Side-chain replacements in an antibody Fv modeled against TsaE

The target was the tRNA threonylcarbamoyladenosine biosynthesis protein TsaE from Calditerricola satsumensis: MSTKESNARDEGAAWVVETNGAEETRRLAAALGRVAAPGDVIVLEGDLGAGKTTFVQGLAAGLGIPAPVNSPTFTLIKEYHGGRLPLFHIDVYRLGEGAEDLGFDEVFDAGGVAAIEWGHYAADYLPDEYLEIRLAKGEGDRRAVRVFPRGEAMRRRVEEWRAAWSS

The starting Fv, numbered sequentially along each chain, was: VH: QVHLQQSGAELMKPGASVKISCKATGYNFPRGKLEWVKQRPGHGLEWLGEIVALFDYIHYNEKFKGKATFTTDTSSNTAYMQLSSLTSEDSAVYYCSRIALRRKESYWGQGTSVTVSS VL: DIVMTQATPSIPVTPGESVSISCRSNKSLLLIPDYNLLYWFLQRPGQSPRLLIFRASKRASGVPDRFSGSGSGTAFTLRISRVEAADVGIYFCLQSFDPPKTFGAGTKLELK

Here is the predicted structure of the unmutated complex.
């Protein structure tokens, strides 16, 4: 369970959770996957090695998706089906200004869950409501997960996520 | 109509610091990626880095880490770049710029000339 | 850092001629098929740079169709048909494949 709820350096985050290793990060993300709704857009921020792809693996598990999830950096968008909702795993690191040419609006409207690594490059294309998750390395295998819901629907989603995590 | 308006020319002494402003209008400033570019005569163009205010995201060209510092004031839609410990190699025209491929356009400030006297 | 090379520093032209400007990178800029992270800019005398081409071959808004970009991977060409006096300036390529973004040294187009 998380050891931090907030402090001055985390001002603005609705929820702060610390995880101990990749498996706990996956379990935290799986709790989100169990409560995710059609059209949810999840933006993942953090340096290389901060756990963004690990988080998406957990999200996919929580959605019940059976296929292994791998980084889409060189394929850009990977679609996963077979779970409760489709998962669109997107890495915009190299696309920057050119992301609009790939039909991201169609992806967001497809009724699944979009998980975007390096989402600051896609900020112009994000819907009004989205969930921002900032991942940072701590000591050892620890990760700090800071959660920023944008919009009322996402604030309610975070409440559902916290409840699923605690159960 | 996107517009980037930069502060005026600066004449500086070695060792000083200078802060250049770039006021943005015509787009959602916190969501837009803004870049800084240096142009010295005979040395072409050098990318200094980029900022996206909404995400508190900054990426510096490693060559200019410690030399250039980017900040923003979202209440005034203004980006700033500070250059520290000025030398003659910092004498250049500095641009803020934005590439907006949704509109298939780029926007550049008019440039700010910094001259460091010896 | 990715090195961008524009081997020709200056090209003299007569209005009405066609010209090609080359740009090479020491690393492939191809992300996925037909998606090269390569830009072309023009800087006219006394002006800020202006985007001409993005993704190696796509014209920016307001750019006449006599400007065209081609190439893939490590070799790129900007072609200008029927050169006009307003086309005078310095043409730069820029890669955005790996940070730091890097420009070519420029190719100056000048009237004979």
């Amino acid at each position: 369970m998380s050891t931090k709820e907030s402090n001055a350096r985390d001002e603005g985050a609705a929820w702060v959770v610390e995880t101990n290793g990749a498996e706990e990060t996956r379990r935290l993300a799986a709790a989100l996957g169990r409560v995710a709704a059609p059209g949810d857009v999840i933006v993942l921020e953090g340096d290389l090695g901060a756990g963004k792809t690990t988080f998406v693996q957990g999200l996919a598990a929580g959605l019940g998706i059976p296929a292994p999830v791998n980084s889409p950096t060189f394929t850009l968008i990977k679609e996963y089906h077979g779970g409760r909702l489709p998962l669109f795993h997107i890495d915009v690191y190299r696309l920057g200004e050119g992301a609009e040419d790939l039909g991201f609006d169609e992806v967001f409207d497809a009724g699944g869950v979009a998980a975007i690594e390096w989402g600051h490059y896609a900020a112009d294309y994000l819907p009004d409501e989205y969930l921002e998750i900032r991942l940072a390395k701590g000591e050892g295998d620890r990760r700090a997960v800071r959660v920023f819901p944008r919009g009322e629907a996402m604030r309610r989603r975070v409440e559902e996520w916290r409840a699923a995590w605690s159960s | 109509q996107v517009h980037l308006q930069q502060s005026g020319a600066e004449l500086m002494k070695p060792g000083a610091s200078v802060k250049i402003s770039c006021k943005a209008t015509g787009y959602n400033f916190p969501r837009g990626k803004l870049e800084w570019v240096k142009q010295r005569p005979g040395h072409g163009l050098e990318w200094l880095g980029e900022i996206v205010a909404l995400f508190d995201y900054i990426h510096y060209n490693e060559k200019f880490k410690g030399k250039a510092t980017f900040t923003t004031d979202t209440s005034s839609n203004t980006a700033y770049m500070q250059l520290s410990s000025l030398t003659s190699e910092d004498s250049a025209v500095y641009y803020c710029s934005r590439i907006a491929l949704r509109r298939k356009e780029s926007y550049w400030g008019q440039g700010t000339s910094v001259t460091v006297s010896s | 850092d990715i090195v961008m090379t524009q081997a020709t520093p200056s090209i003299p032209v007569t209005p009405g001629e066609s010209v090609s400007i080359s740009c090479r990178s020491n690393k492939s800029l191809l992300l996925i098929p037909d998606y090269n992270l390569l830009y072309w800019f023009l800087q006219r005398p006394g002006q800020s740079p202006r985007l001409l081409i993005f993704r190696a071959s796509k014209r920016a808004s307001g750019v006449p169709d006599r400007f065209s970009g081609s190439g893939s991977g490590t070799a790129f060409t900007l072609r200008i048909s029927r050169v006009e006096a307003a086309d005078v300036g310095i043409y730069f390529c820029l890669q955005s494949f790996d940070p730091p973004k890097t420009f070519g040294a420029g190719t100056k187009l000048e009237l004979k």

All structures and effects on binding described here were computed, and none was tested by experiment.

Trial 1. VH G32S+VL Y35V replaced a CDR-H1 glycine that grazed target Asp124 and a CDR-L1 tyrosine that lay against target Leu95 and hydrogen-bonded to the Gly98 backbone. The prediction was that the pair hurt binding badly, so the starting design was kept. The variant could not be placed reliably on the target. Valine has neither the reach nor the hydroxyl of tyrosine, and serine might have crowded the glycine site, but the two effects could not be separated.

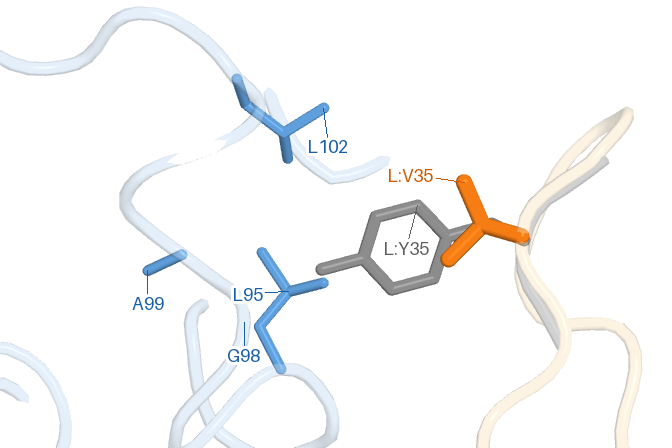
VL Y35V, superimposed on the starting pose, is shown with the old side chain in gray, the new one in orange and target Leu95, Gly98, Ala99 and Leu102 in blue. The close-ups each come from a single predicted structure, whose polar contacts are dashed; the description keeps to bonds found in a majority of the models.

Trial 2. VL D98L replaced a CDR-L3 aspartate that formed a salt bridge with target Arg94. This seemed to diminish predicted affinity, and it was discarded. No dependable pose emerged. Leucine is close to aspartate in shape but uncharged, which suggested that pairing with the arginine mattered.

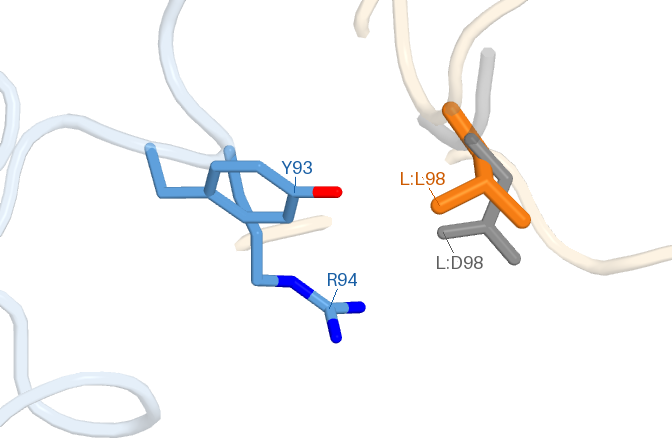
VL D98L is shown with target Tyr93 and Arg94.

Trial 3. VH L101W+VL F97S changed a CDR-H3 leucine resting on target Glu97 and Gly98, and a CDR-L3 phenylalanine that met target Arg94 through packing and a backbone hydrogen bond. The variant was predicted to bind less tightly than the starting design and was dropped. Its pose was uncertain. Added bulk in VH or the loss of a ring beside the arginine could have been responsible.

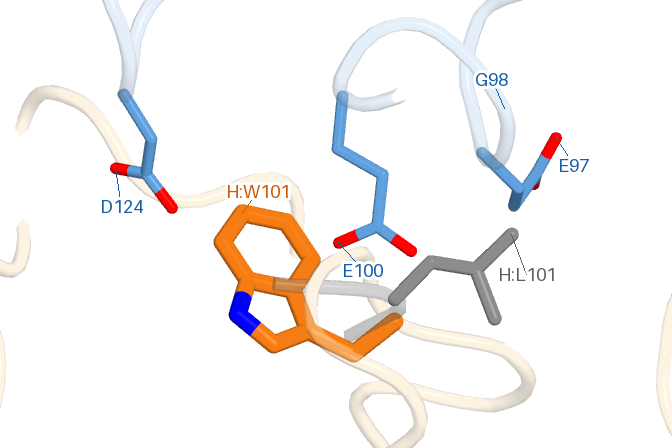
VH L101W is shown with target Glu97, Gly98, Glu100 and Asp124.

Trial 4. VL L31I+S96R altered a CDR-L1 leucine lying against target Arg94 and Leu95, and a CDR-L3 serine at the edge of contact with Arg94. When introduced together, the replacements impaired modeled binding, and neither was retained. The complex was poorly defined. A new positive charge may have repelled Arg94, although the different branching of isoleucine could also have spoiled the fit.

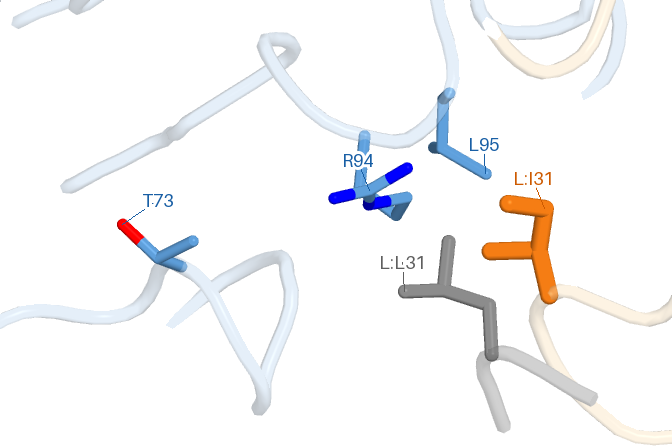
VL L31I is shown with target Thr73, Arg94 and Leu95.

Trial 5. VH G32A+VL D98E added a methyl group to the glycine near target Asp124 and lengthened the acid paired with target Arg94. In predicted binding, the starting design held a large advantage and was kept. The variant had no trustworthy pose, despite preserving the charge. Both variants that replaced VH Gly32 had fared very poorly, hinting at a need for its small size or backbone freedom, but each carried a second replacement.

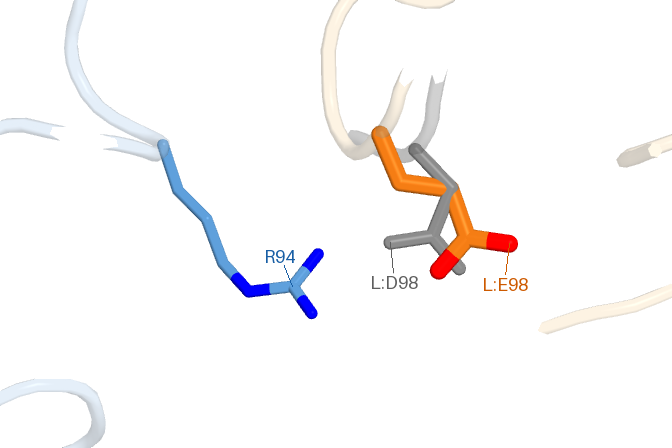
VL D98E, superimposed on the starting pose, is shown with target Arg94.

Trial 6. VL P99R replaced a CDR-L3 proline that sat against target Tyr93. Predicted affinity increased, and the variant became the best design so far. The arginine both packed against target Tyr121 and hydrogen-bonded to it, while VL Tyr35 gained contact with target Asp101. A long side chain with a flat, hydrogen-bonding tip probably suited the tyrosine, outweighing a new approach of like charges between VL Lys27 and target Arg94.

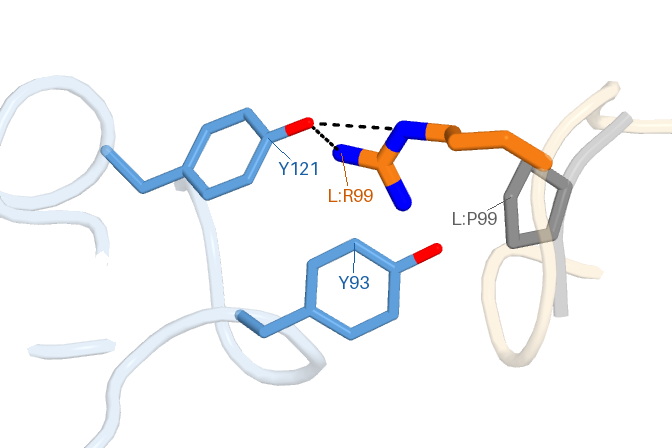
VL P99R is shown with target Tyr93 and Tyr121.

Trial 7. VH K33I+I58M replaced a CDR-H1 lysine that formed a salt bridge with target Glu97 and leaned on Tyr121, along with a CDR-H2 isoleucine that made no lasting contact. The pair appeared to help binding in the model and joined VL P99R in the best design so far. VH Ile33 packed against both target residues and hydrogen-bonded to Glu97 through its backbone, while VH Met58 made no steady contact either. VH Arg98 switched its salt bridge from target Asp124 to Glu97, perhaps making the lysine's charge dispensable. The contacts pointed to Ile33, although it was not tested alone.

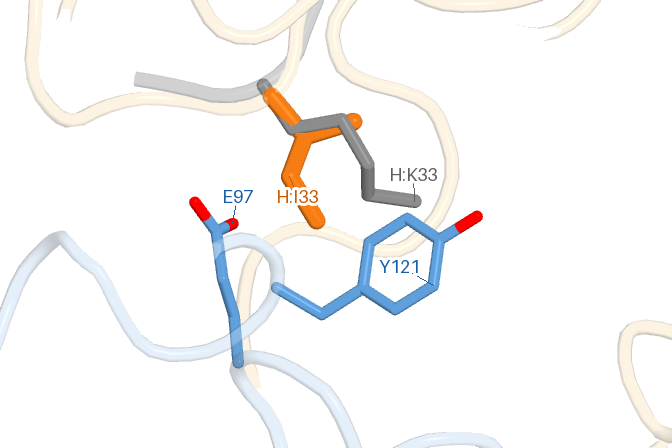
VH K33I is shown with target Glu97 and Tyr121.

Trial 8. VL Y35H+R99E changed two well-connected residues. The tyrosine lay against target Leu95, Asp101 and Leu102, with hydrogen bonds to Gly98 and Asp101, and the arginine packed and hydrogen-bonded with target Tyr93 and Tyr121. The pair seemed to reduce predicted affinity sharply and was set aside. The histidine only brushed Asp101, and the glutamate kept just a hydrogen bond to Tyr121. The shorter side chains probably gave up too much packing, and an added acid may have been unwelcome on this largely acidic surface.

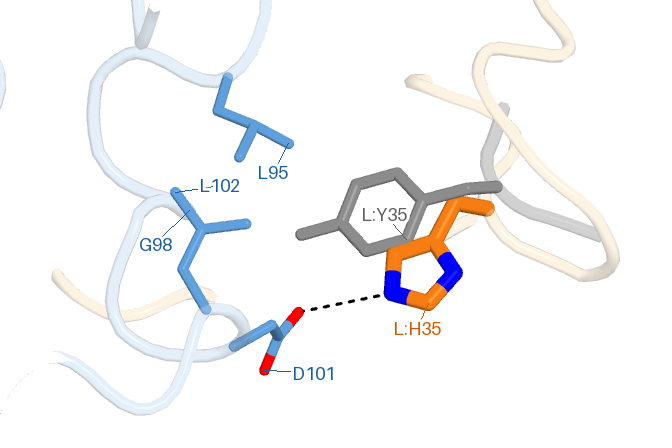
VL Y35H is shown with target Leu95, Gly98, Asp101 and Leu102.

Trial 9. VH I33F+L101K replaced the isoleucine against target Glu97 and Tyr121, and a leucine that now scarcely reached Glu97. The modeled complex was much less tight than that of the best design so far, which was retained. The lysine packed against target Glu97 and Gly98 without forming a salt bridge. The phenylalanine touched only Tyr121, and VH Arg31 lost contacts with target Asp124 and Leu126. The ring may have displaced CDR-H1, though the lysine could have contributed.

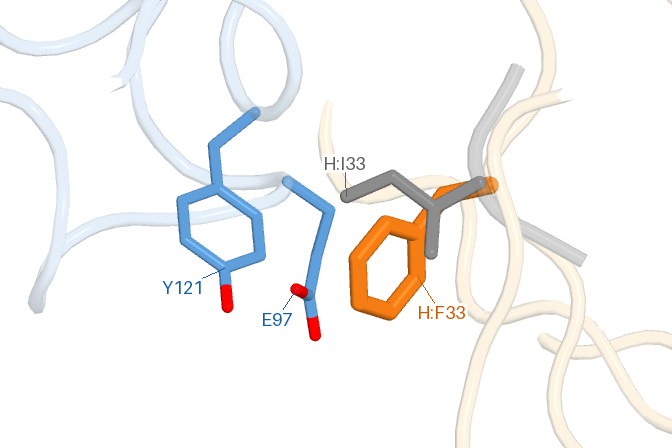
VH I33F is shown with target Glu97 and Tyr121.

Trial 10. VL L37F enlarged a CDR-L1 leucine that touched target Arg94. In this binder, the replacement had essentially no effect on predicted binding and was not adopted. The ring reached target Leu95 as well as Arg94, but VL Ile32 and Tyr35 lost their packing with target Leu102. Gains and losses may have canceled.

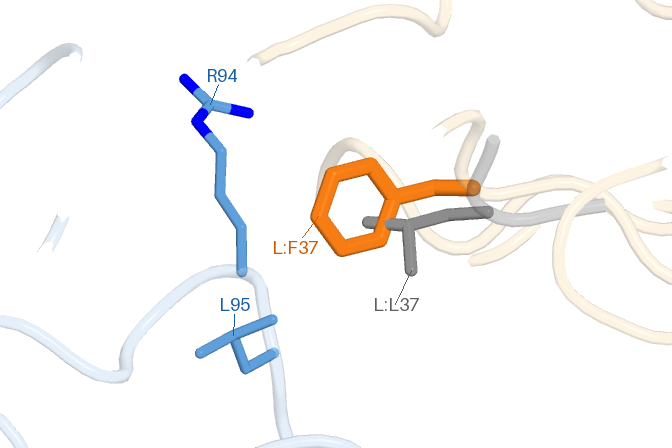
VL L37F is shown with target Arg94 and Leu95.

Trial 11. VH I33F+VL L31R changed the isoleucine beside target Glu97 and Tyr121, and the leucine nestled among target Leu76, Arg94 and Leu95. The computed comparison strongly favored the best design so far, and the pair was rejected. No reliable pose was found. Arginine would have put a positive charge beside two leucines and another arginine, but I33F had already appeared in a much weaker prediction, so the cause remained ambiguous.

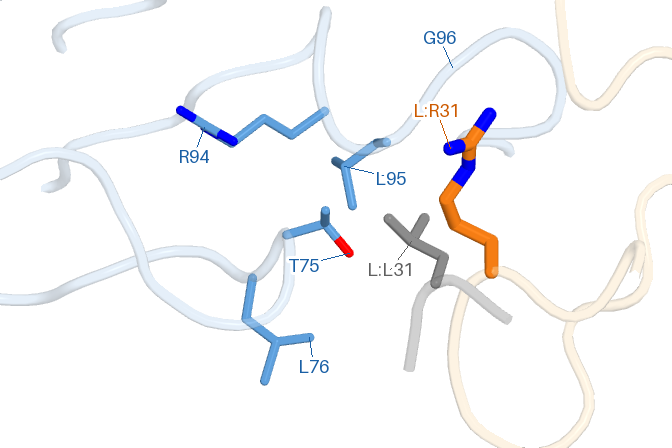
VL L31R is shown with target Thr75, Leu76, Arg94, Leu95 and Gly96.

Trial 12. VL F97Y added a hydroxyl to the ring lying against target Arg94. Predicted affinity was roughly maintained, and phenylalanine was kept. Tyrosine preserved the packing and the backbone hydrogen bond, while its hydroxyl found no partner on the target. The ring was apparently the useful part.

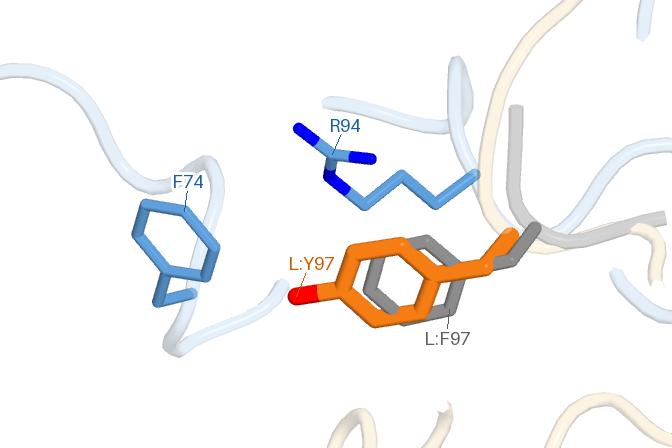
VL F97Y is shown with target Phe74 and Arg94.

Trial 13. VL F97E put an acid in place of the same ring beside target Arg94. By prediction this hurt binding, and it was discarded. The glutamate packed against Arg94 and formed a salt bridge with it, but the backbone hydrogen bond disappeared, as did the salt bridge from VL Asp98. The new ion pair thus seemed merely to displace an existing one, at the cost of an aromatic surface.

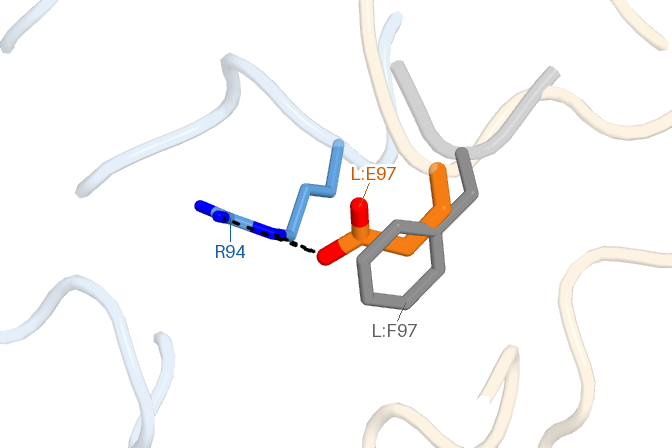
VL F97E is shown with target Arg94.

Trial 14. VH F55L+VL R99S shortened the arginine engaging target Tyr93 and Tyr121, and a CDR-H2 phenylalanine surrounded by target Val43, Glu45, His120, Ala123, Leu126, Tyr130 and Glu132. The pair appeared to diminish modeled affinity greatly and was not kept. Its placement on the target was unresolved. Leucine probably underfilled the pocket, and serine was likely too short to reach the tyrosines; either could account for the loss.

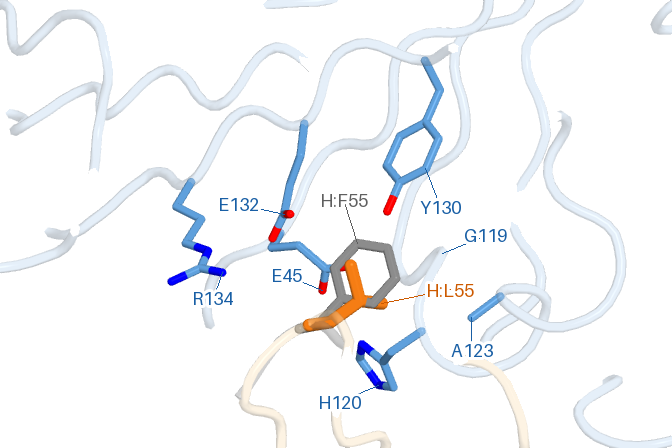
VH F55L is shown with target Glu45, Gly119, His120, Ala123, Tyr130, Glu132 and Arg134.

Trial 15. VH R31H+VL L31D replaced a CDR-H1 arginine that hydrogen-bonded to the target backbone at Ala123, Asp124, Leu126 and Pro127, and the leucine among target Leu76, Arg94 and Leu95. The variant was predicted to bind far less tightly than the best design so far and was dropped. It gave no convincing pose. Histidine was unlikely to reproduce the arginine's hydrogen bonds, and aspartate brought a charge to a partly hydrophobic patch, but their separate costs were unknown.

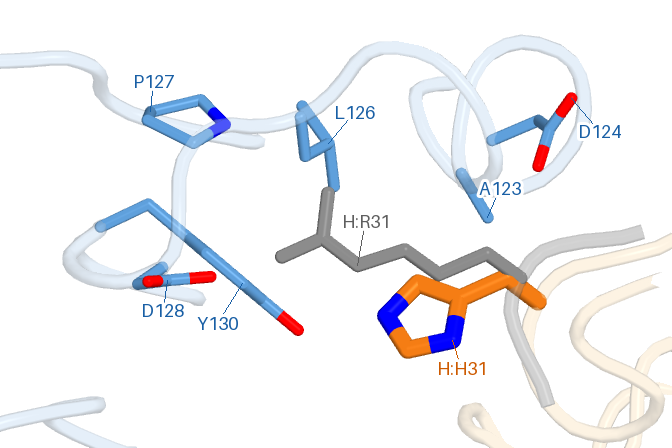
VH R31H is shown with target Ala123, Asp124, Leu126, Pro127, Asp128 and Tyr130.

Trial 16. VH A100I+VL F97W enlarged a CDR-H3 alanine with no persistent target contact and the ring against target Arg94. Together, the replacements improved predicted binding and were carried forward. Tryptophan kept the packing and backbone hydrogen bond with Arg94 and also reached target Phe74. VH Ile100 made no steady contact, and VH Arg98 returned from target Glu97 to Asp124. The broader ring was the likelier source of the gain, although an indirect effect of isoleucine on CDR-H3 could not be excluded.

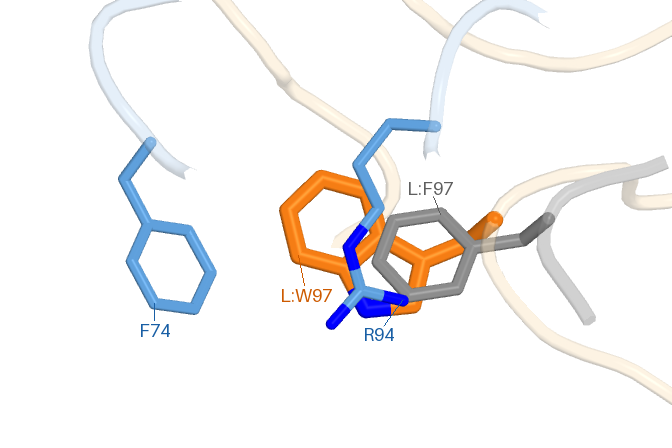
VL F97W is shown with target Phe74 and Arg94.

The best design overall combined VH K33I+I58M+A100I with VL F97W+P99R. It had a confidently modeled interface and was predicted to bind far better than the starting Fv: VH: QVHLQQSGAELMKPGASVKISCKATGYNFPRGILEWVKQRPGHGLEWLGEIVALFDYMHYNEKFKGKATFTTDTSSNTAYMQLSSLTSEDSAVYYCSRIILRRKESYWGQGTSVTVSS VL: DIVMTQATPSIPVTPGESVSISCRSNKSLLLIPDYNLLYWFLQRPGQSPRLLIFRASKRASGVPDRFSGSGSGTAFTLRISRVEAADVGIYFCLQSWDRPKTFGAGTKLELK

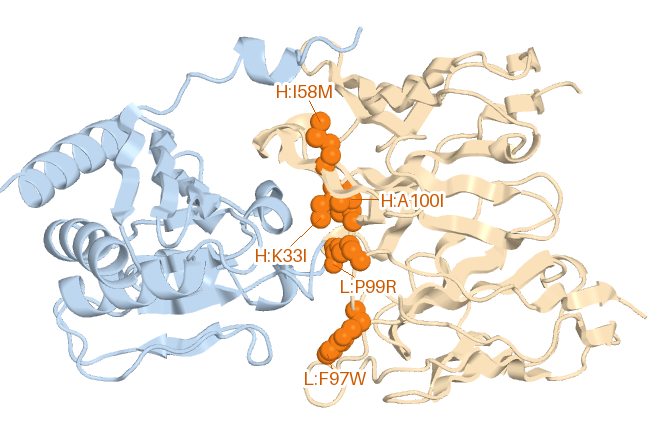
The final complex is shown with the target in pale blue, the Fv in pale orange and the side chains that differ from the start as orange spheres.

Around target Arg94, the predictions favored a large aromatic side chain at VL 97, aspartate at VL 98 and leucine at VL 31, with either leucine or phenylalanine tolerated at VL 37. They favored arginine at VL 99 against target Tyr93 and Tyr121, and isoleucine at VH 33 against target Glu97 and Tyr121. They also supported keeping VH Phe55 in its pocket, VH Arg31 along the target backbone, glycine at VH 32 and VL Tyr35 beside target Leu95 and Asp101. Only VL 37, 97, 98 and 99 were ever varied alone, so the other preferences were less certain.

The predictions argued against removing the acid at VL 98 or adding a competing one at VL 97. More tentatively, they disfavored charges at VL 31, phenylalanine at VH 33 and shorter side chains at VH 31, VH 55, VL 35 or VL 99. In the models, this surface rewarded close packing combined with hydrogen bonds, and a new salt bridge was not enough to make up for losing them.